V112 of the target, Barstar from Bacteroidota, is a hydrophobic side chain in the middle of a loop running through F110, P111, V112, S113, D114 and D115.The target and the 68-residue minibinder set against it have the following sequences.

Target: MDDFKISLFESEYKKPFPVYRILDDASCRQLVNQLSSKYNLNVLNIDEELMLKQSLYADSNATEDFRLIRVLNSIGINPLSEVFINWYRFKRIDRFDLKDLDKYFDDIWFPVSDDIDLFDASLDWILSIRHDGCITFCKYNVQ

Starting binder: SRYDIKVKSADLDKEAGILEATLVIRGIVYDVIYNSRTGELEVDQEVEDPLILQLLKYAAENIAFRLQ

Backbone model:
Amino acid sequence: MDDFKISLFESEYKKPFPVYRILDDASCRQLVNQLSSKYNLNVLNIDEELMLKQSLYADSNATEDFRLIRVLNSIGINPLSEVFINWYRFKRIDRFDLKDLDKYFDDIWFPVSDDIDLFDASLDWILSIRHDGCITFCKYNVQ
Amino acid sequence: SRYDIKVKSADLDKEAGILEATLVIRGIVYDVIYNSRTGELEVDQEVEDPLILQLLKYAAENIAFRLQ
């Protein structure tokens, strides 16, 4: 999580930024390997291969009245209580409480700047948000 | 978003690492020159709010990174 975003939050709300955890390199590599195995992706090209598996969420854009929990529920996803944010190539990953991420999404994801992937420890879903607010997703189907 | 930032134009000179961009925050137009190698940002007008300056720089560095 970038320090300037934390400064903006604390300036606006006059309270500490929500508790979150930065994943270490070993945890990031473990998640990449698990995701790649589960979705049959090439680890060396994971971003491009993930994009090819995703569907457009056409009902809304992340710049307009976005509610993470509502979007996830609308596509049949019941997320776990903690959510990962991939900031860059699954090498920079933060872990947030779902309720904090939902409540403070406008303070965490910045349009124009951020391309992110959201997922949880189940690895059953990935929700991706581009810097223009375009939302895409995939779900792991066991059949 | 809190700041309603938009990109009107962006051009990266890949050889020099220099981004020229036009950014809009809450209706105010900023022409910026960002050096991706030094991290230096030049803005066409005085920016007295340091939070706006940080937001412009954050946008510029991410745009430059994507255009690499």

All structures here are predictions, and the effect of each mutation on binding is computed from the modelled complex rather than measured.

Beside the loop, the target presents a helix carrying F4, K5, S7, L8, S11, E12 and Y13, and the site also takes in Y88 and H131. In the starting design, the binder's first helix lies across this surface from L51 to R66. Its first strand brings I5 and V7 to the target loop, and its N-terminal residues reach the target helix.

The first mutant carries F65W, near the end of the binder helix, and computed binding goes up. F65 rests against target Y88, whereas the larger tryptophan only grazes that ring, so the contacts do not explain the gain. W65 is carried forward in the best design so far.

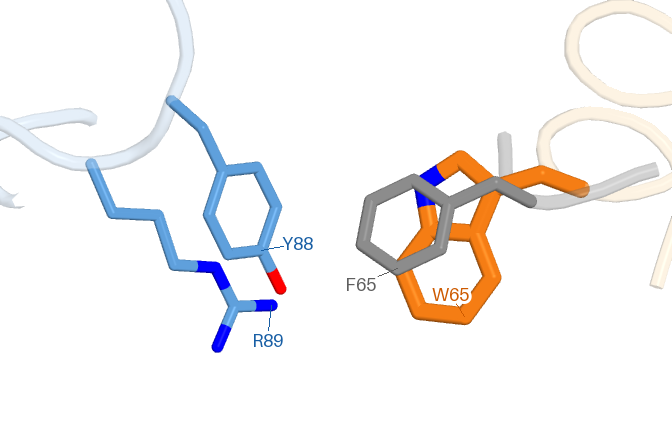
F65W beside target Y88 and R89, with the old side chain in gray, the new one in orange and target residues in blue. These views use one predicted model apiece and draw its polar contacts as dashes; the text follows the consensus of the predictions, so the two can differ.

Pairing V7A in the binder's first strand with V29R in its third leaves predicted binding about the same. Alanine still reaches target V112, as valine does, and position 29 makes no lasting contact with the target in either form. Keeping the V112 contact may be why the smaller side chain is tolerated. Neither mutation is kept.

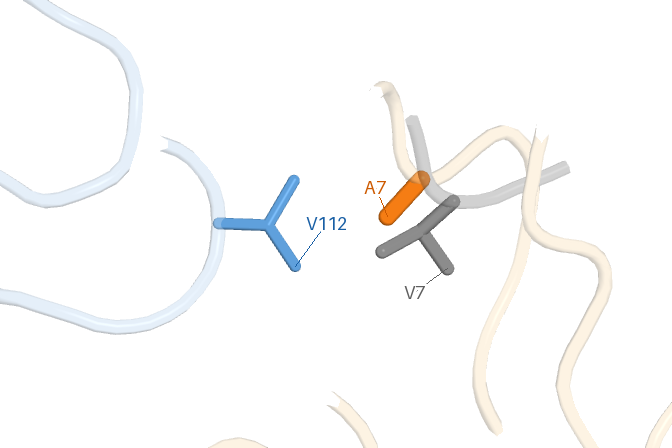
V7A next to target V112.

R2A, in the binder's N-terminal loop, is expected to make little difference. The arginine lies against target E12, Y13, D106 and D107, with a hydrogen bond to Y13 and a salt bridge to D107. Alanine retains only the E12 contact, while binder S1 loses target P111 and binder Y3 loses target F110. Polar bonds at a protein surface compete with water, which may be why so many contacts are worth so little. R2 stays.

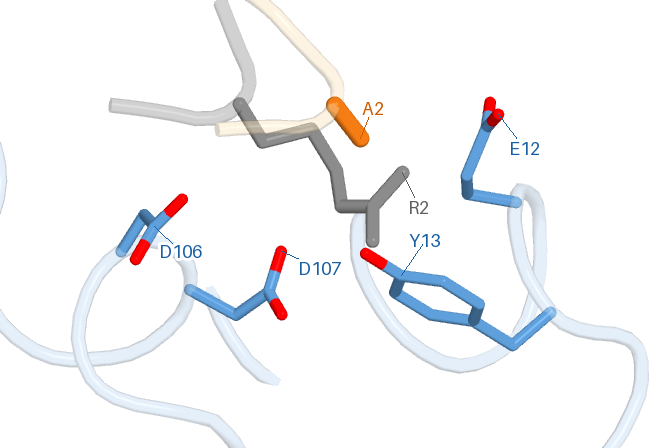
R2A with target E12, Y13, D106 and D107.

With R2V at the same position, computed binding again holds level. Valine also touches only target E12, and binder S1 shifts from target P111 to D106. Together the two mutants suggest that the arginine, though a natural partner for this acidic patch, is dispensable. The best design so far is unchanged.

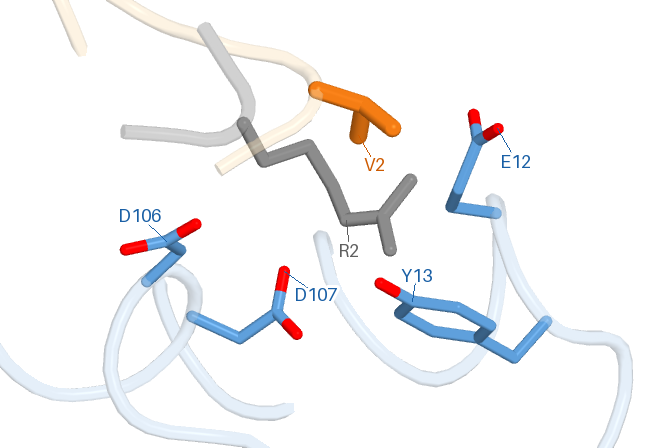
R2V with target E12, Y13, D106 and D107.

The next mutant combines L55F and A59S in the binder helix, and predicted binding is weaker. L55 touches target F110, and phenylalanine adds target F4. A59 only skims target V112 and S113, while serine forms a hydrogen bond to S113. The ring may be too bulky between the target's phenylalanines, or a hydroxyl may be poorly suited next to V112, but the two effects cannot be separated. Both mutations are dropped.

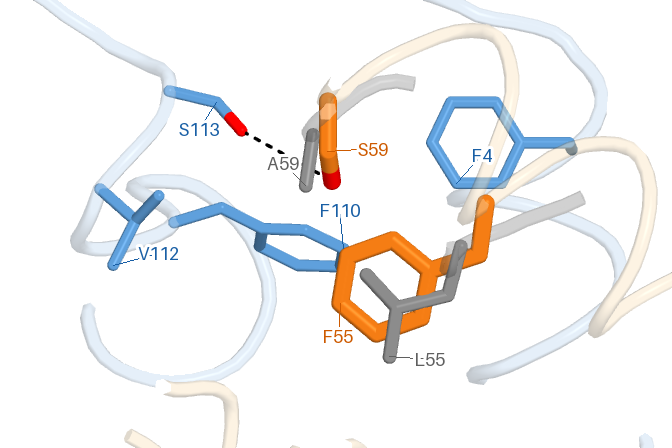
L55F and A59S facing target F4, F110, V112 and S113.

When S1Y at the N terminus is joined by Y58S in the helix, computed binding goes down sharply. Beforehand, binder S1 touches target P111, and binder Y58 sits against target F4, K5, S113 and D114 while hydrogen bonding to D2 and D114. The mutant cannot be placed reliably on the target. Losing a tyrosine that spans the target's helix and loop is a plausible cause, although S1Y may contribute. Neither is retained.

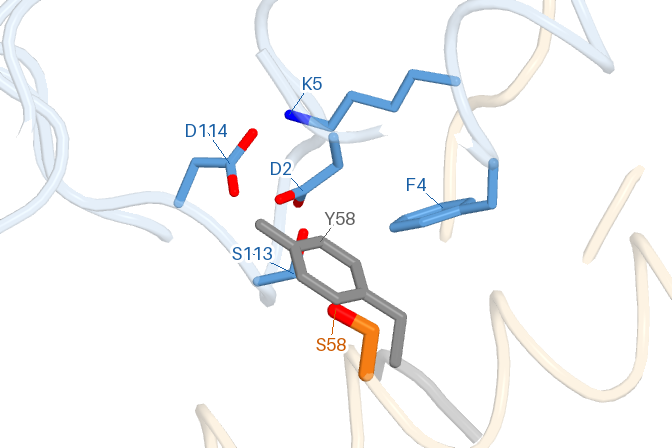
Y58S among target D2, F4, K5, S113 and D114.

D49N removes a charge from the loop before the binder helix and has no clear effect on predicted binding. Neither side chain holds a contact with the target. A hydrogen bond appears elsewhere, between binder Y3 and target E12, without evident benefit, and D49 remains.

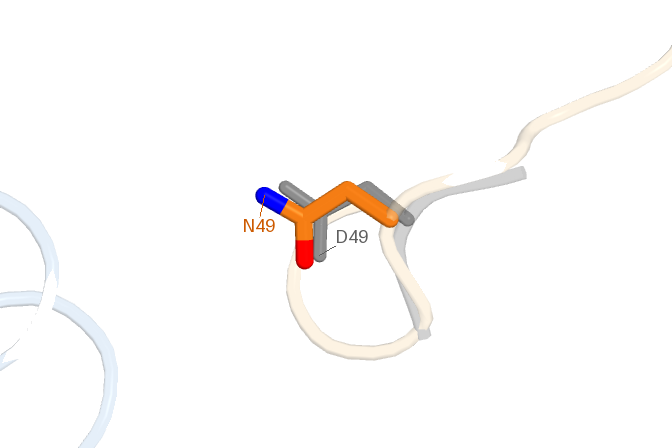
D49N, with no target residue near enough to be drawn.

A59I, in the middle of the binder helix, is expected to help. Like alanine, isoleucine only brushes target V112 and S113, but binder I5 now gains a contact with target F110. The larger hydrophobic side chain may improve the packing of the binder's helix and strand around the target loop, which would make its effect partly indirect. I59 joins W65 in the best design so far.

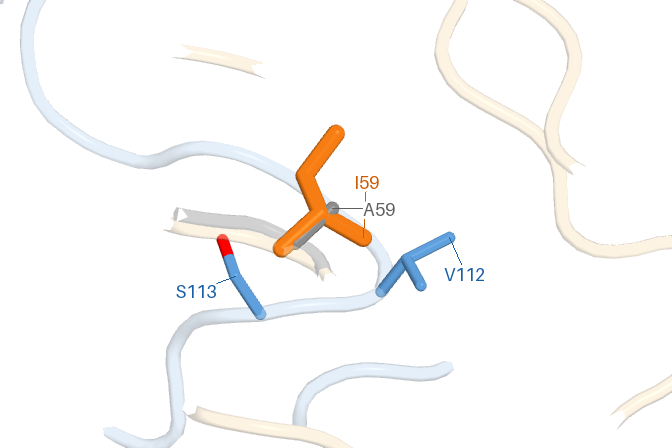
A59I beside target V112 and S113.

V7M together with W65F, which restores the starting residue at 65, makes predicted binding stronger. Methionine lies against target V112 as valine does, and phenylalanine regains the fuller contact with target Y88. A longer, flexible side chain may fit V112 better, and the earlier gain from F65W points toward M7 as the source, but neither mutation is tested alone here. Both are kept, so the best design so far differs from the start by V7M and A59I.

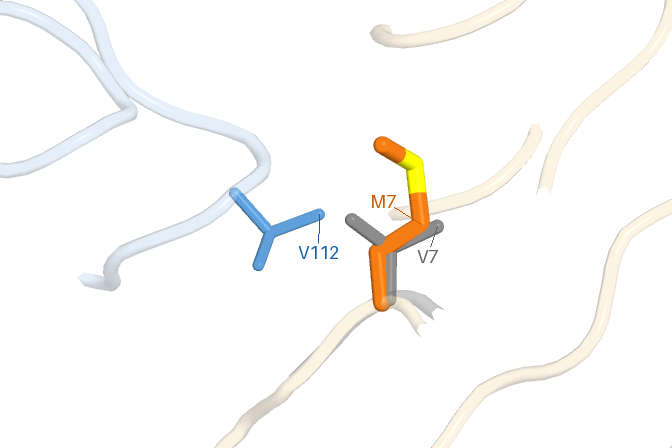
V7M next to target V112.

Placing Q54W in the binder helix sends computed binding down. Glutamine touches target F4, and tryptophan touches both F4 and D3. A large aromatic ring beside an aspartate may hinder the solvation of that charge by more than the added packing repays. Q54 is retained.

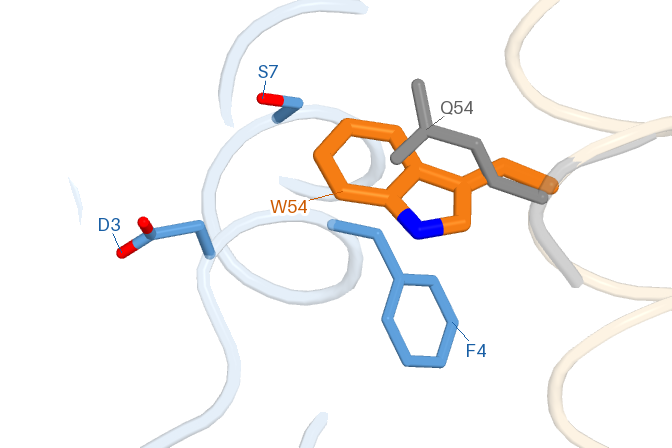
Q54W near target D3, F4 and S7.

At the far end of the helix, R66I is expected neither to help nor to hurt. Arginine hydrogen bonds to the backbone of target V112 and to H131, and also leans on H131. Isoleucine keeps only the packing against the histidine, which suggests that these hydrogen bonds bring little net benefit. The mutation is not adopted.

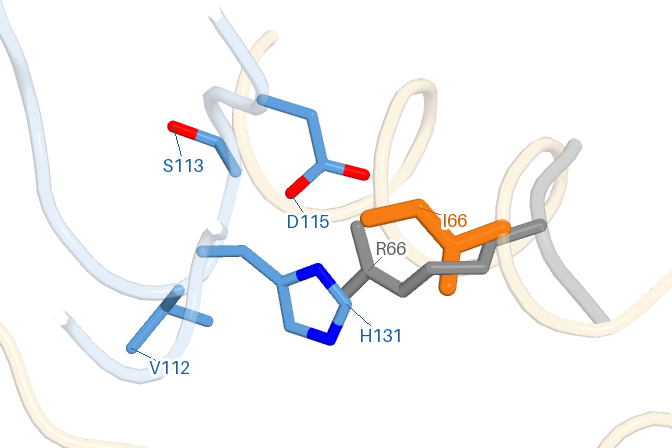
R66I with target V112, S113, D115 and H131.

The L51P mutant, altered near the start of the binder helix, has weaker predicted binding. Leucine covers target S7 and L8, whereas proline reaches only L8. The shorter side chain probably fits the target helix less well, and proline also constrains the local backbone. L51 stays.

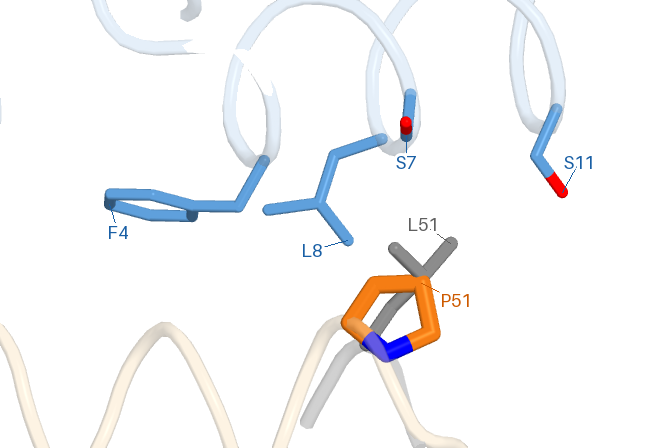
L51P facing target F4, S7, L8 and S11.

I5F, in the binder's first strand, is expected to hurt a great deal. Isoleucine nestles against three consecutive target residues, F110, P111 and V112. Phenylalanine keeps the first two and loses V112. Since both side chains are hydrophobic, shape seems to be what matters, with a flat ring unable to follow the loop as the compact, branched residue does. I5 is kept.

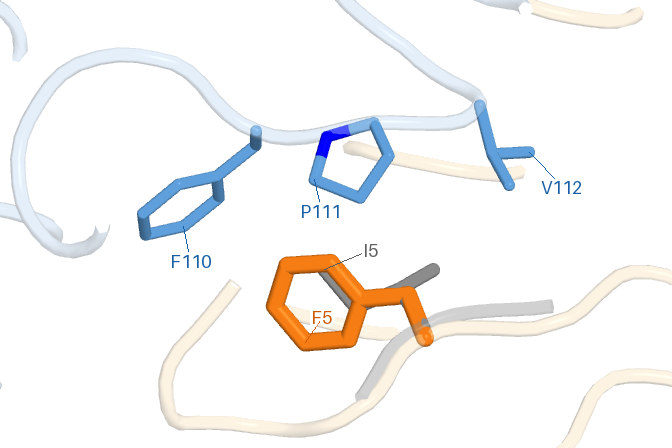
I5F against target F110, P111 and V112.

With R26K in a binder loop and L55D in the helix, predicted binding is far weaker. In the best design so far, R26 forms a salt bridge with target E12, and L55 lies against target F4 and F110. The mutant yields no dependable model of the complex. Lysine preserves the positive charge, while aspartate would put a charge against two aromatic rings, so L55D is the likelier cause, though it is not isolated. Both are discarded.

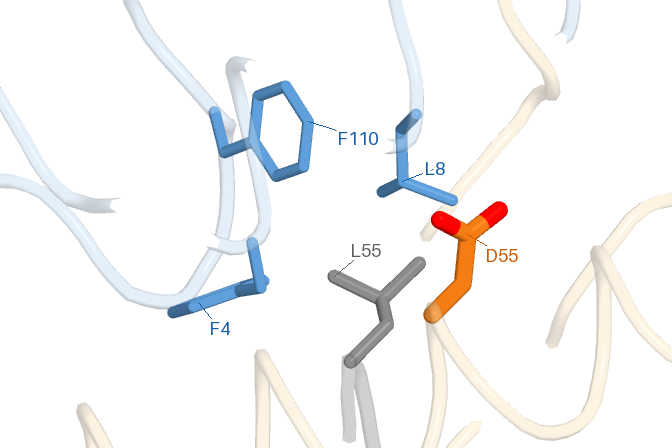
L55D with target F4, L8 and F110.

L51F puts a larger residue near the start of the helix, and computed binding goes down. The ring keeps target S7 and L8 and adds S11, but binder R2 loses its packing with target D107, and binder R26 loses its salt bridge to E12. The extra bulk may shift the binder away from these partners. With proline also unfavorable, the position seems to suit leucine's size and shape, and L51 remains.

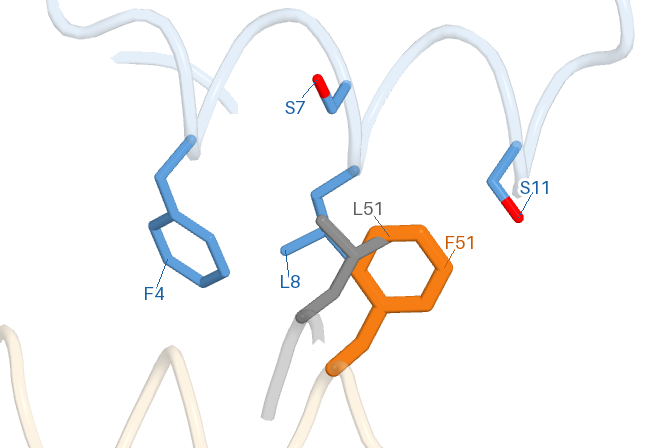
L51F facing target F4, S7, L8 and S11.

I63N, in the binder helix, leaves predicted binding roughly where it is. Isoleucine's packing against target V112 gives way to a hydrogen bond from asparagine to that residue's backbone. Binder R66 gains a hydrogen bond to the backbone of target S113 and a salt bridge with D115, while binder I59 loses the contact it has by now made with V112. The polar gains may offset the lost packing. I63 is retained.

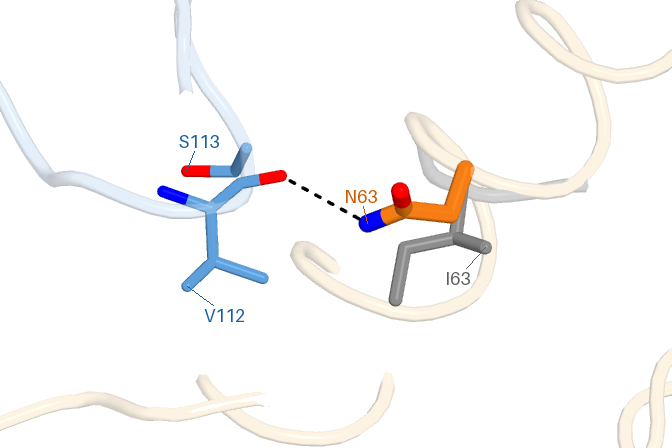
I63N beside target V112 and S113.

Adding a charge to the binder's third strand with N35D is neutral for computed binding. Neither residue has a consistent contact with the target, in keeping with the lack of effect, and the mutation is set aside.

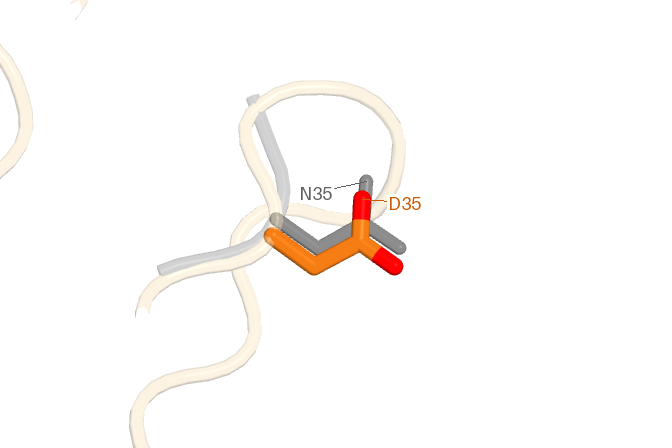
N35D, with no target residue near enough to be drawn.

For the helix mutant L55M, predicted binding is essentially unchanged. Methionine keeps target F4 and F110 and also reaches L8, and binder Y58 gains a hydrogen bond to target K5. A flexible aliphatic side chain appears to serve as well as leucine on this hydrophobic patch, whereas the double mutants containing phenylalanine or aspartate here both lose ground. L55 stays.

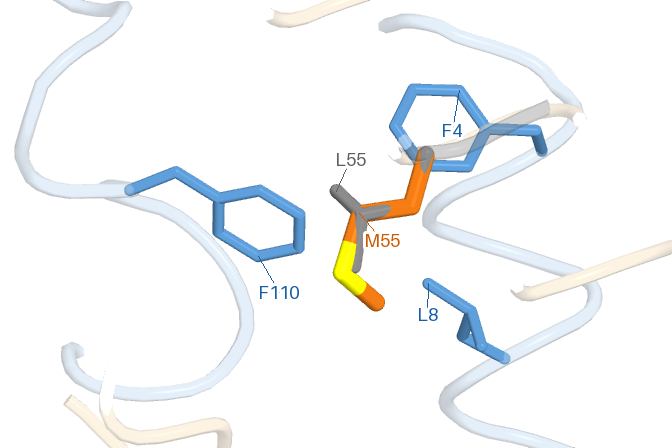
L55M with target F4, L8 and F110.

I59W, in the middle of the helix, takes computed binding steeply down. Isoleucine rests on target V112, and tryptophan meets S113 instead. Binder Y58 gains a hydrogen bond to target D2 but loses its packing with K5 and S113, and binder L51 loses target S7. There seems to be room here for more than alanine but not for an indole, which probably disturbs how the helix sits. I59 is kept.

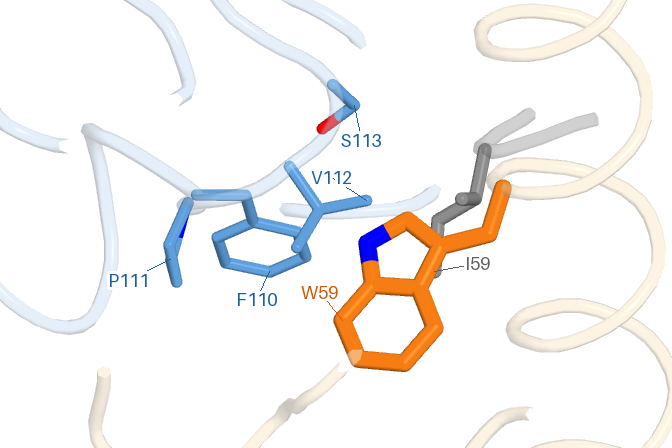
I59W against target F110, P111, V112 and S113.

The best design overall carries V7M and A59I, with position 65 back at phenylalanine. Its predicted binding is far stronger than that of the starting design, and its interface is modelled with confidence.

Final binder: SRYDIKMKSADLDKEAGILEATLVIRGIVYDVIYNSRTGELEVDQEVEDPLILQLLKYIAENIAFRLQ

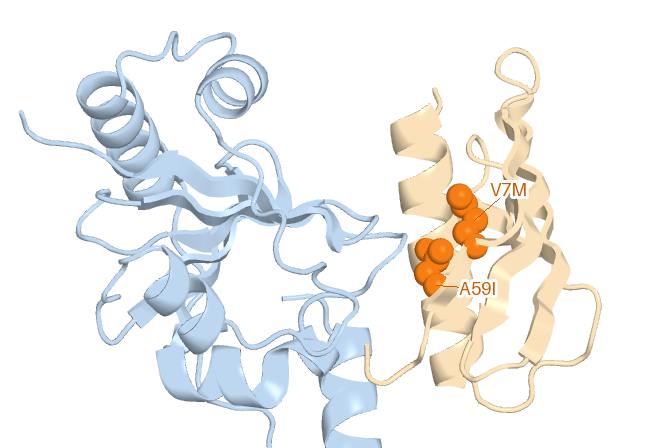
The whole final complex, with the target in pale blue, the binder in pale orange and the side chains that differ from the start as orange spheres.

Against this target, the predictions favor a binder that surrounds the F110 to V112 stretch of the target loop with well-fitted aliphatic side chains: isoleucine at binder positions 5 and 59 and, on less direct evidence, methionine at 7. Along the target helix they favor leucine at binder position 51, leucine or methionine at 55, and glutamine over tryptophan at 54. Binder Y58, which links the target's helix and loop and hydrogen bonds to D114, appears worth preserving, although it is only ever changed alongside another residue. Both aromatic residues tried at binder position 65, near target Y88, occur in improved designs.

The predictions are more permissive at binder positions 2, 63 and 66, where contacts can be lost or exchanged with little effect, and at 35 and 49, which lie off the interface. They disfavor aromatic bulk at 5, 51, 54 and 59, proline at 51, and probably a negative charge at 55. Several mutants reach additional target residues and still have weaker predicted binding, so a close fit appears to matter more than a longer reach.